Fitting a nanobody to an AlpA family regulator

How does a protein grip a surface that is both greasy and charged? That was the problem posed by this AlpA family transcriptional regulator from Pseudomonas. The site combined a loop containing prolines and a phenylalanine with helices that mixed aspartates, arginines and hydrophobic side chains. Every structure and outcome here reflects a model's prediction, and none was measured at the bench.

The target sequence was: MDFIHTDSPPIFLLRLRDVMDRVGLRSSAIYQSVQRGTFPKPIRLGDSASVAWLDQEVDAWLRTRLMSRPPNPPPRKRRLKGGHEGGQIND

The starting nanobody was: QVQLQESGGGLVQPGGSLRLSCAASGSGIRIYRMGWYRQPPGKQREWVATINDLGSIKYADSVKGRFAISRDNAKNTVYLQMNDLKPEDTAVYYCNAYGLLGNSWGQGTQVTVSS

Structure prediction before any mutation:
Amino acid sequence: MDFIHTDSPPIFLLRLRDVMDRVGLRSSAIYQSVQRGTFPKPIRLGDSASVAWLDQEVDAWLRTRLMSRPPNPPPRKRRLKGGHEGGQIND
Amino acid sequence: QVQLQESGGGLVQPGGSLRLSCAASGSGIRIYRMGWYRQPPGKQREWVATINDLGSIKYADSVKGRFAISRDNAKNTVYLQMNDLKPEDTAVYYCNAYGLLGNSWGQGTQVTVSS
Repeated sequence: MDFIHTDSPPIFLLRLRDVMDRVGLRSSAIYQSVQRGTFPKPIRLGDSASVAWLDQEVDAWLRTRLMSRPPNPPPRKRRLKGGHEGGQIND
Repeated sequence: QVQLQESGGGLVQPGGSLRLSCAASGSGIRIYRMGWYRQPPGKQREWVATINDLGSIKYADSVKGRFAISRDNAKNTVYLQMNDLKPEDTAVYYCNAYGLLGNSWGQGTQVTVSS
């Protein structure tokens, strides 16, 4: 893939704070979605403690959500009462 | 929808300078990246420079050190300062914005570098 000679934009990296601001989700929700395979995986930066996301992938994810908005969610109390195993309870 | 208005093109001698401007407008828009592409006569459009909403900047190798992209967030406007212009910089320059609603393109502004 040659970004220099196409109309594709160059690649930029987003840190977690930037991703949270752009998509409107808390960090726990982002990582949960990564684990489920429904949000782009981050990449490791040179040191293994740092991660970042490709902005193009985050933007594509966000645009897909806007085009396929789900119906109203079921009525559900979802306070943070420990999301252990208790299973996912759908009303 | 994002609408882009470009300005600043023209005819300039080699070694000269021009400053392009591109103003983005539209209700409730979020723009993640703005930048410039160019299409030289008889050639494919090529990327020139991009600045994202965090201020990170990238340039094509052919323009590094001569061109500078900048942004005025208050005006949703991106600028391309082009210095030390060469005949091979002759092209139609297109503004691009990529955001929540996808890509938008300007109509292009002609830059001609000729003796």

Numbering runs sequentially along each chain, without an antibody scheme. Mutations were always in the binder, and each trial modified the best design so far, called the reference. The starting nanobody could not be placed on the target with confidence.

In trial 1, the prediction was that Y32→R, in CDR1, made the nanobody bind better. A defined complex emerged, with the arginine forming a salt bridge to target D59. It also lay against target R22, a like charge, so the nearby acid presumably offset the repulsion. This variant became the reference.

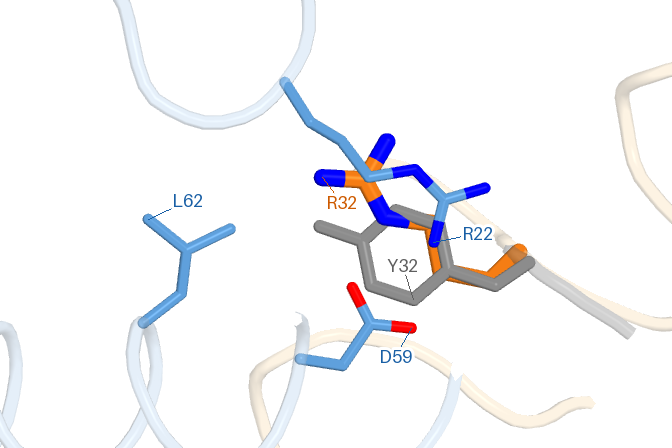
Y32→R beside target R22, D59 and L62, with the old side chain gray, the new one orange and target residues blue. The close-ups each come from a single predicted structure, whose polar contacts are dashed; a bond that most other predictions lack is treated as absent in the text.

Trial 2 put R33→F, G99→Y and L100→F into the reference, and together they seemed highly unfavorable to predicted binding. R33, in CDR1, had formed a salt bridge with target D55 and a hydrogen bond to the P10 backbone, both beyond a phenylalanine side chain. In CDR3, G99 and L100 had made backbone hydrogen bonds to target R63. No reliable pose remained, and the blame could not be divided.

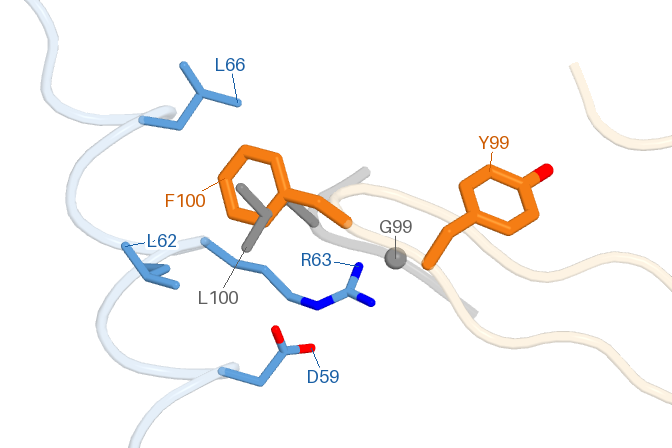
L100→F and G99→Y near target D59, L62, R63 and L66.

Trial 3's variant, D53→A in CDR2, behaved in the model as a severely compromised binder. The aspartate had paired with target R22, and without it the complex became uncertain. Because this mutation came alone, it was good evidence that the salt bridge mattered.

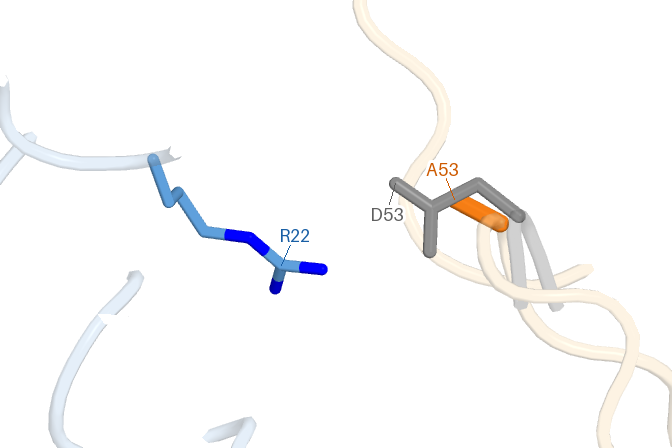
D53→A opposite target R22.

In trial 4, G28→S, S56→N and G102→F were predicted to make the nanobody bind better. The contacts did little to explain why. Position 28 stayed clear of the target, N56 in CDR2 touched target F12 as the serine had, and position 102 lost a faint contact with target R63. Elsewhere, framework W47 gained a backbone-to-backbone hydrogen bond with target T6. All three mutations were carried forward.

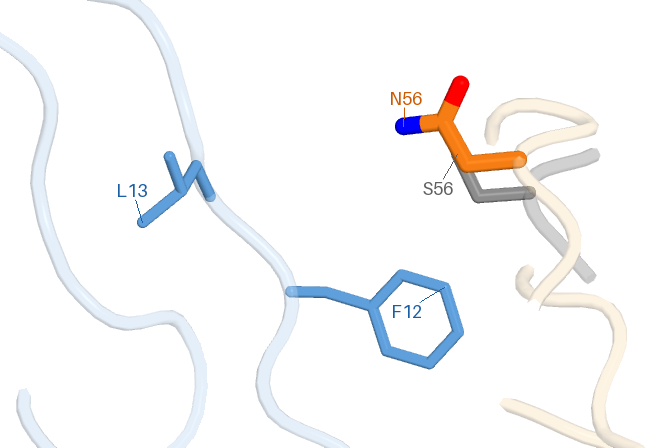
S56→N next to target F12 and L13.

Trial 5 added T50→F, N52→M and G99→Q, which appeared very damaging to modelled binding. In CDR2, T50 had nestled against target P10 and F12, and N52 against F12, while G99 grazed target R63. All three replacements were larger, so crowding was a plausible reason that no dependable pose survived.

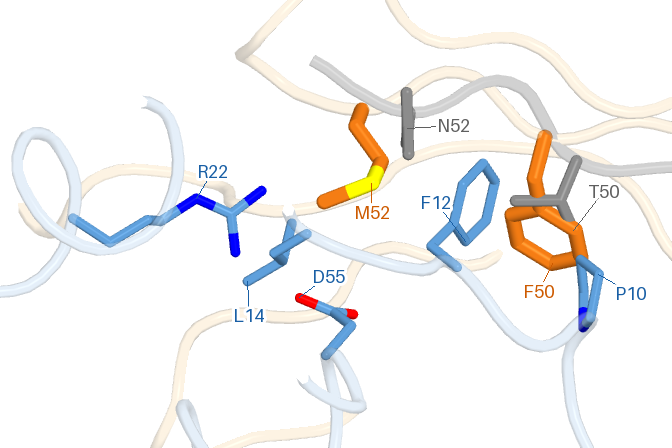
T50→F and N52→M among target P10, F12, L14, R22 and D55.

Trial 6's variant, with R33→E, N56→W and L100→M, came out as a much poorer predicted binder. The model could no longer place it. Glutamate put an acid where arginine had paired with target D55, which could have turned attraction into repulsion. But N56's contact with target F12 and L100's with D59, L62, R63 and L66 were also at stake.

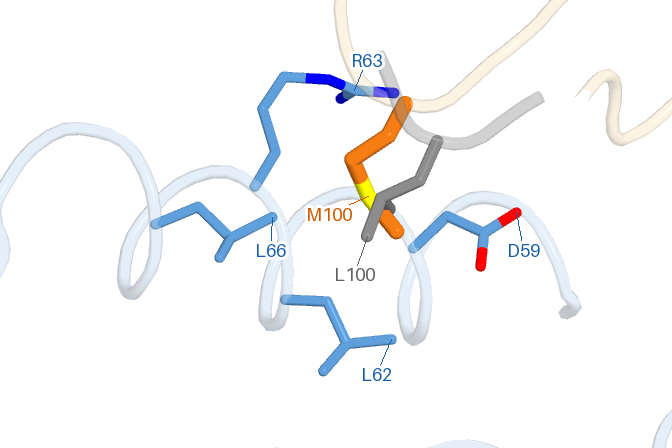
L100→M beside target D59, L62, R63 and L66.

In trial 7, R33→K, N52→R and L101→F made the nanobody bind better, according to the model. K33 kept the links to target D55, P10 and F12 and also touched P9. R52 stayed against target F12 and added a hydrogen bond to the L13 backbone. In CDR3, where L101 had made no lasting contact, phenylalanine covered target R63, L66 and M67, a largely hydrophobic patch suited to a ring. Binder K58 gained a hydrogen bond to the target I11 backbone and binder Y98 met target P9, although W47's bond to T6 disappeared. The trio entered the reference.

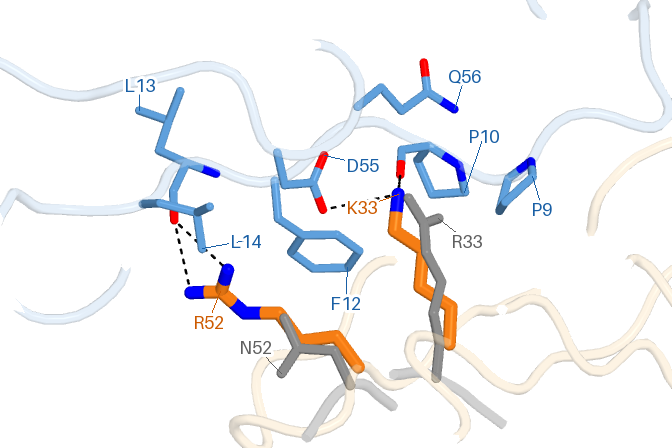
R33→K and N52→R around target P9, P10, F12, L13 and D55.

Trial 8 placed G99→R in the reference, where it seemed strongly unfavorable to predicted binding. The glycine had only brushed target R63, yet the pose became unreliable without it. Its contacts hardly explained that, though CDR3 may have needed glycine's small size or backbone freedom.

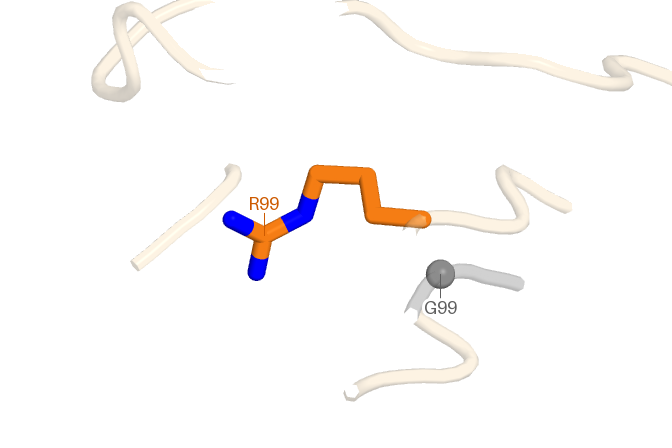
G99→R, with no target residue close enough to be drawn.

Trial 9's variant, with R32→Y, L54→Y and L100→W, behaved as a badly compromised binder in the model. The pose shifted, and Y32 lost the salt bridge to target D59. Position 54, in CDR2, moved from target D18 to D21 and R22, while W100 met target A60 and R63 but lacked the leucine's L62 contact and backbone hydrogen bond. Binder R52 left target L13 for salt bridges with D55 and D59, and F101 slipped off target L66. The new contacts evidently did not repay the losses.

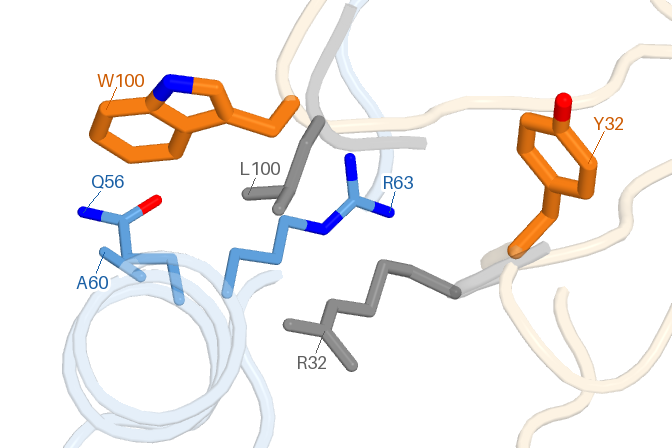
L100→W and R32→Y near target Q56, A60 and R63, with the old binder laid onto the new pose.

In trial 10, D53→Y was predicted to make the nanobody bind far worse. The salt bridge to target R22 was gone, and with it any trustworthy pose. Since neither a small nor an aromatic replacement had worked, the missing negative charge was the simplest explanation.

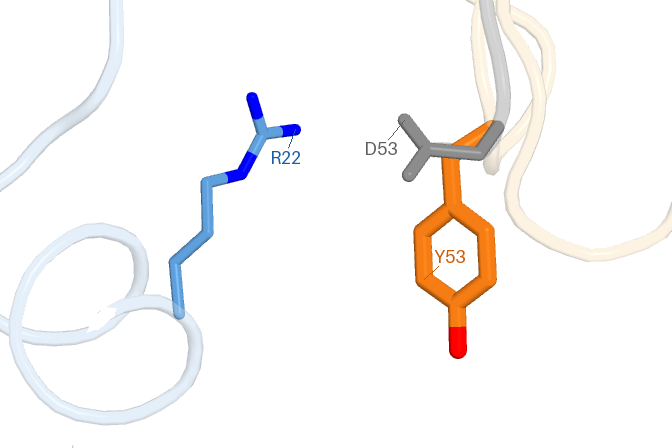
D53→Y by target R22, with the variant laid onto the earlier pose.

Trial 11 introduced L54→F, I57→E and L100→P, which looked highly detrimental to computed binding. L54 had rested against target D18, and I57, also in CDR2, had skimmed F12. L100 had touched target D59 and L62 and made a backbone hydrogen bond to R63. Proline's ring constrains the backbone and might have upset that arrangement, but any of the three could have cost the pose.

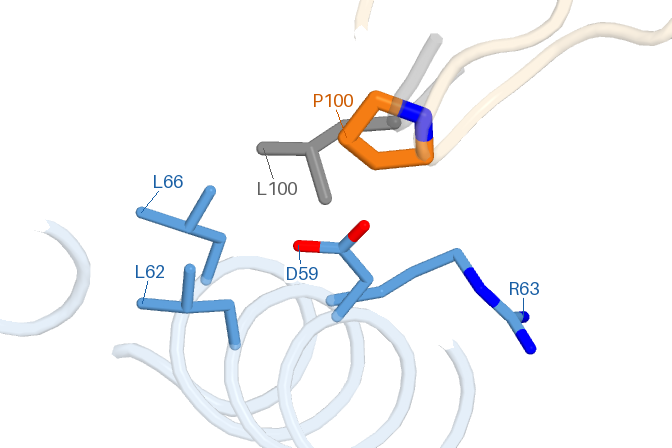
L100→P alongside target D59, L62, R63 and L66.

Trial 12's variant, K58→Y in CDR2, was a far weaker binder by prediction. The lysine had lain along target P10 and F12 and hydrogen-bonded to the I11 backbone. Its flexible, polar-tipped chain apparently fitted that loop as a rigid ring could not, and the model found no convincing complex.

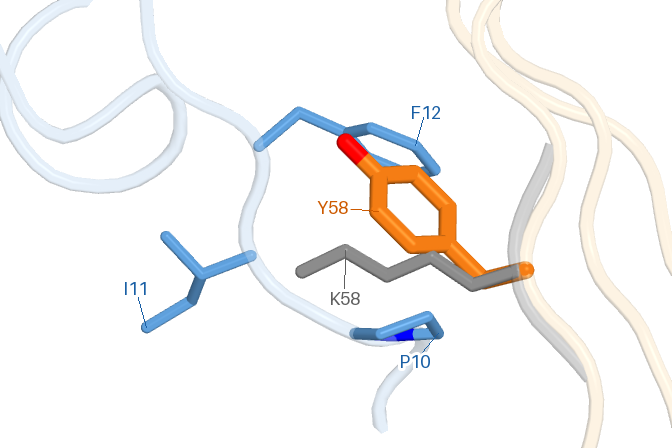
K58→Y by target P10, I11 and F12, with the variant laid onto the earlier pose.

In trial 13, D53→H, G99→I and F101→I made modelled binding much worse. The placement again became uncertain. The acid facing target R22 and the glycine near R63 had each proved sensitive alone, so little could be learned about removing the ring from target R63, L66 and M67.

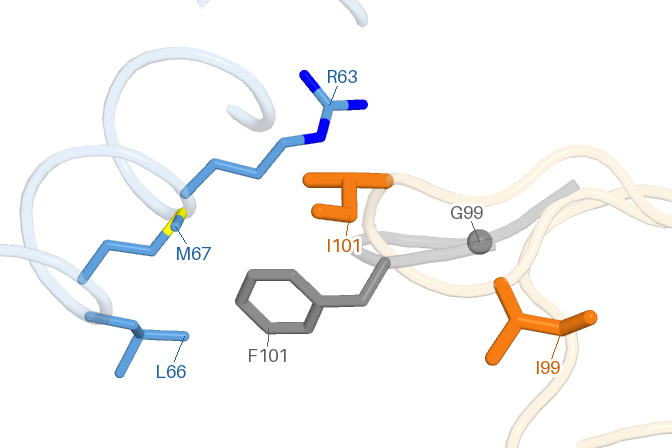
F101→I and G99→I near target R63, L66 and M67, with the variant laid onto the earlier pose.

Trial 14 placed R52→N in the reference, and it seemed favorable to predicted binding. The restored asparagine kept the contact with target F12 but gave up the hydrogen bond to L13, so the contacts did not explain the gain. It did suggest that trial 7 had owed its advance to K33, F101 or both. N52 was carried forward.

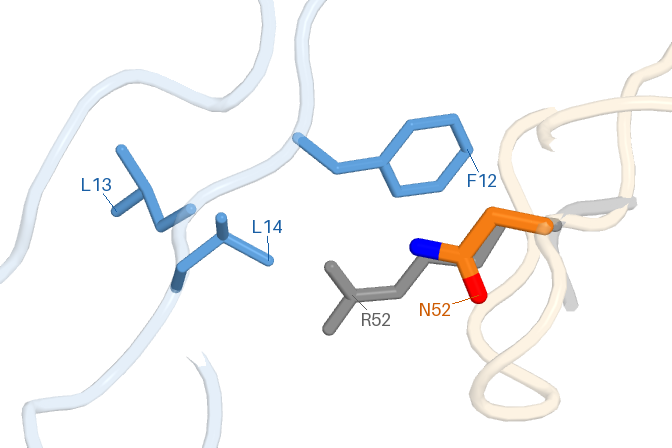
R52→N beside target F12, L13 and L14.

Trial 15's variant, with R32→D, K33→Y and N56→E, behaved as a severely weakened binder in the prediction. It removed the positive partners of target D59 and D55 and put an acid where N56 had touched target F12. Losing those pairings while adding negative charge probably explained the lack of a credible pose.

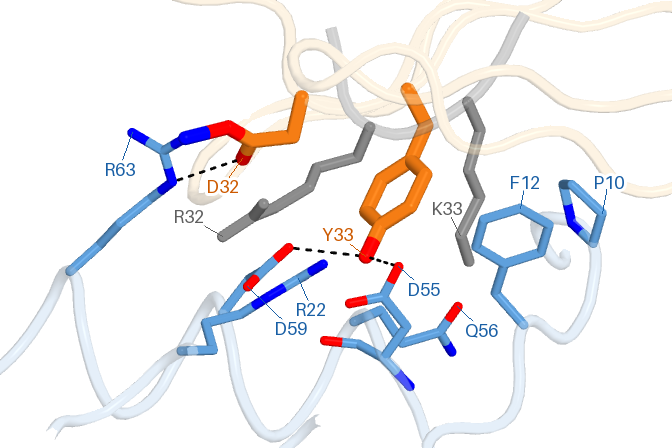
K33→Y and R32→D among target P10, F12, R22, D55 and D59.

In trial 16, N52→K, L54→D and F101→L were predicted to make the nanobody bind far worse. K52 stayed on target F12 and paired with D55, but approached the like-charged R22. D54 no longer touched target D18, perhaps repelled by it, and L101 let go of target R63, L66 and M67. Although binder L100 reached target L66, K33 lost its P9 contact and P10 hydrogen bond, and binder D53 lost its salt bridge to R22.

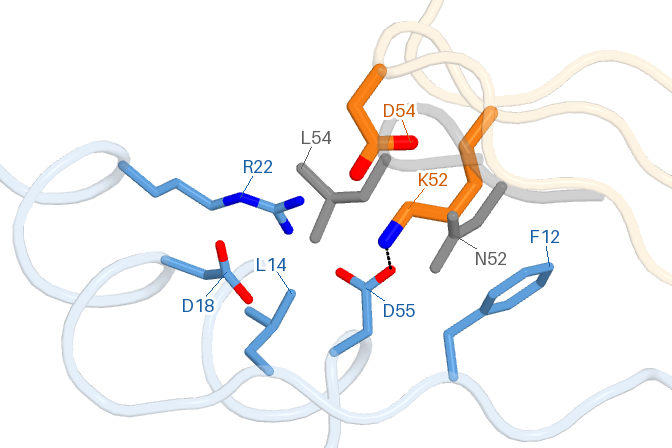
N52→K and L54→D near target F12, D18, R22 and D55.

Trial 17 put T50→M into the reference, which appeared unfavorable to computed binding. Methionine still touched target P10 and F12, but binder K58 lost its contact with P10. The longer side chain may have crowded that neighbor, in keeping with the poor showing of the F50-containing variant.

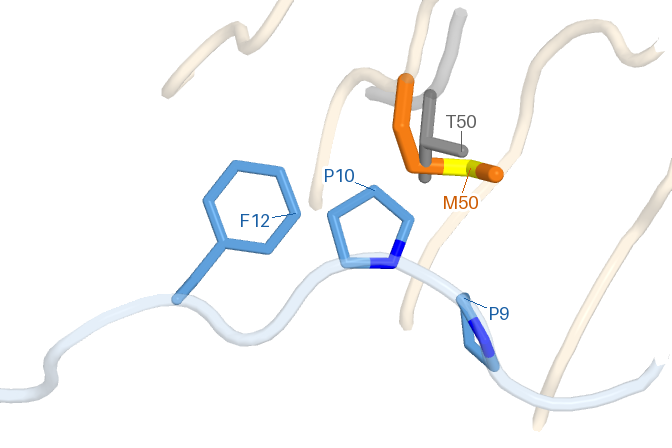
T50→M against target P9, P10 and F12.

The best design overall came from trial 14. It carried G28→S, Y32→R, R33→K, S56→N, L101→F and G102→F, and was predicted to bind far better than the start, with a confidently modelled interface.

Its sequence was: QVQLQESGGGLVQPGGSLRLSCAASGSSIRIRKMGWYRQPPGKQREWVATINDLGNIKYADSVKGRFAISRDNAKNTVYLQMNDLKPEDTAVYYCNAYGLFFNSWGQGTQVTVSS

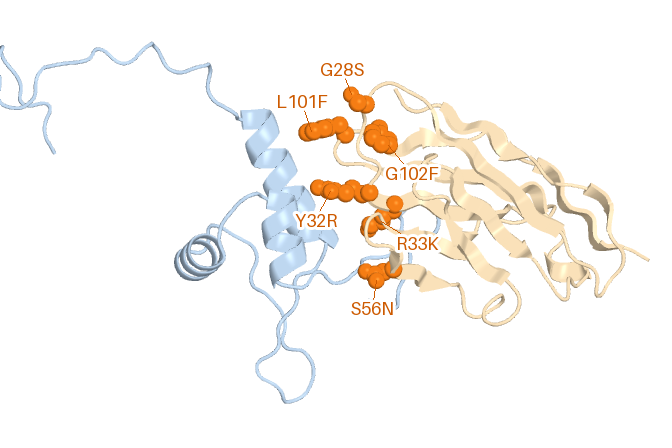
The final complex, with the target pale blue, the binder pale orange and side chains that differ from the start as orange spheres.

So what did this target want? The predictions favored matched charges on its helices: binder R32 for target D59, a basic residue at 33 for D55, and D53 for R22. Along the target loop, they favored compact T50 and N52 against F12, with N56 nearby and flexible K58 reaching the I11 backbone. Binder Y37, R45, W47 and Y98 held the stretch from target T6 to P10, including a salt bridge from R45 to D7, though none was mutated. In CDR3, the favored arrangement was glycine at 99, leucine at 100 against target L62, and phenylalanine at 101 over target L66 and M67.

The predictions argued against removing the acid at 53, replacing G99, enlarging position 50 or putting a ring at 58. Acids at 32 or 33 and replacements of L54 or L100 also fared badly, though they were tested only alongside other mutations.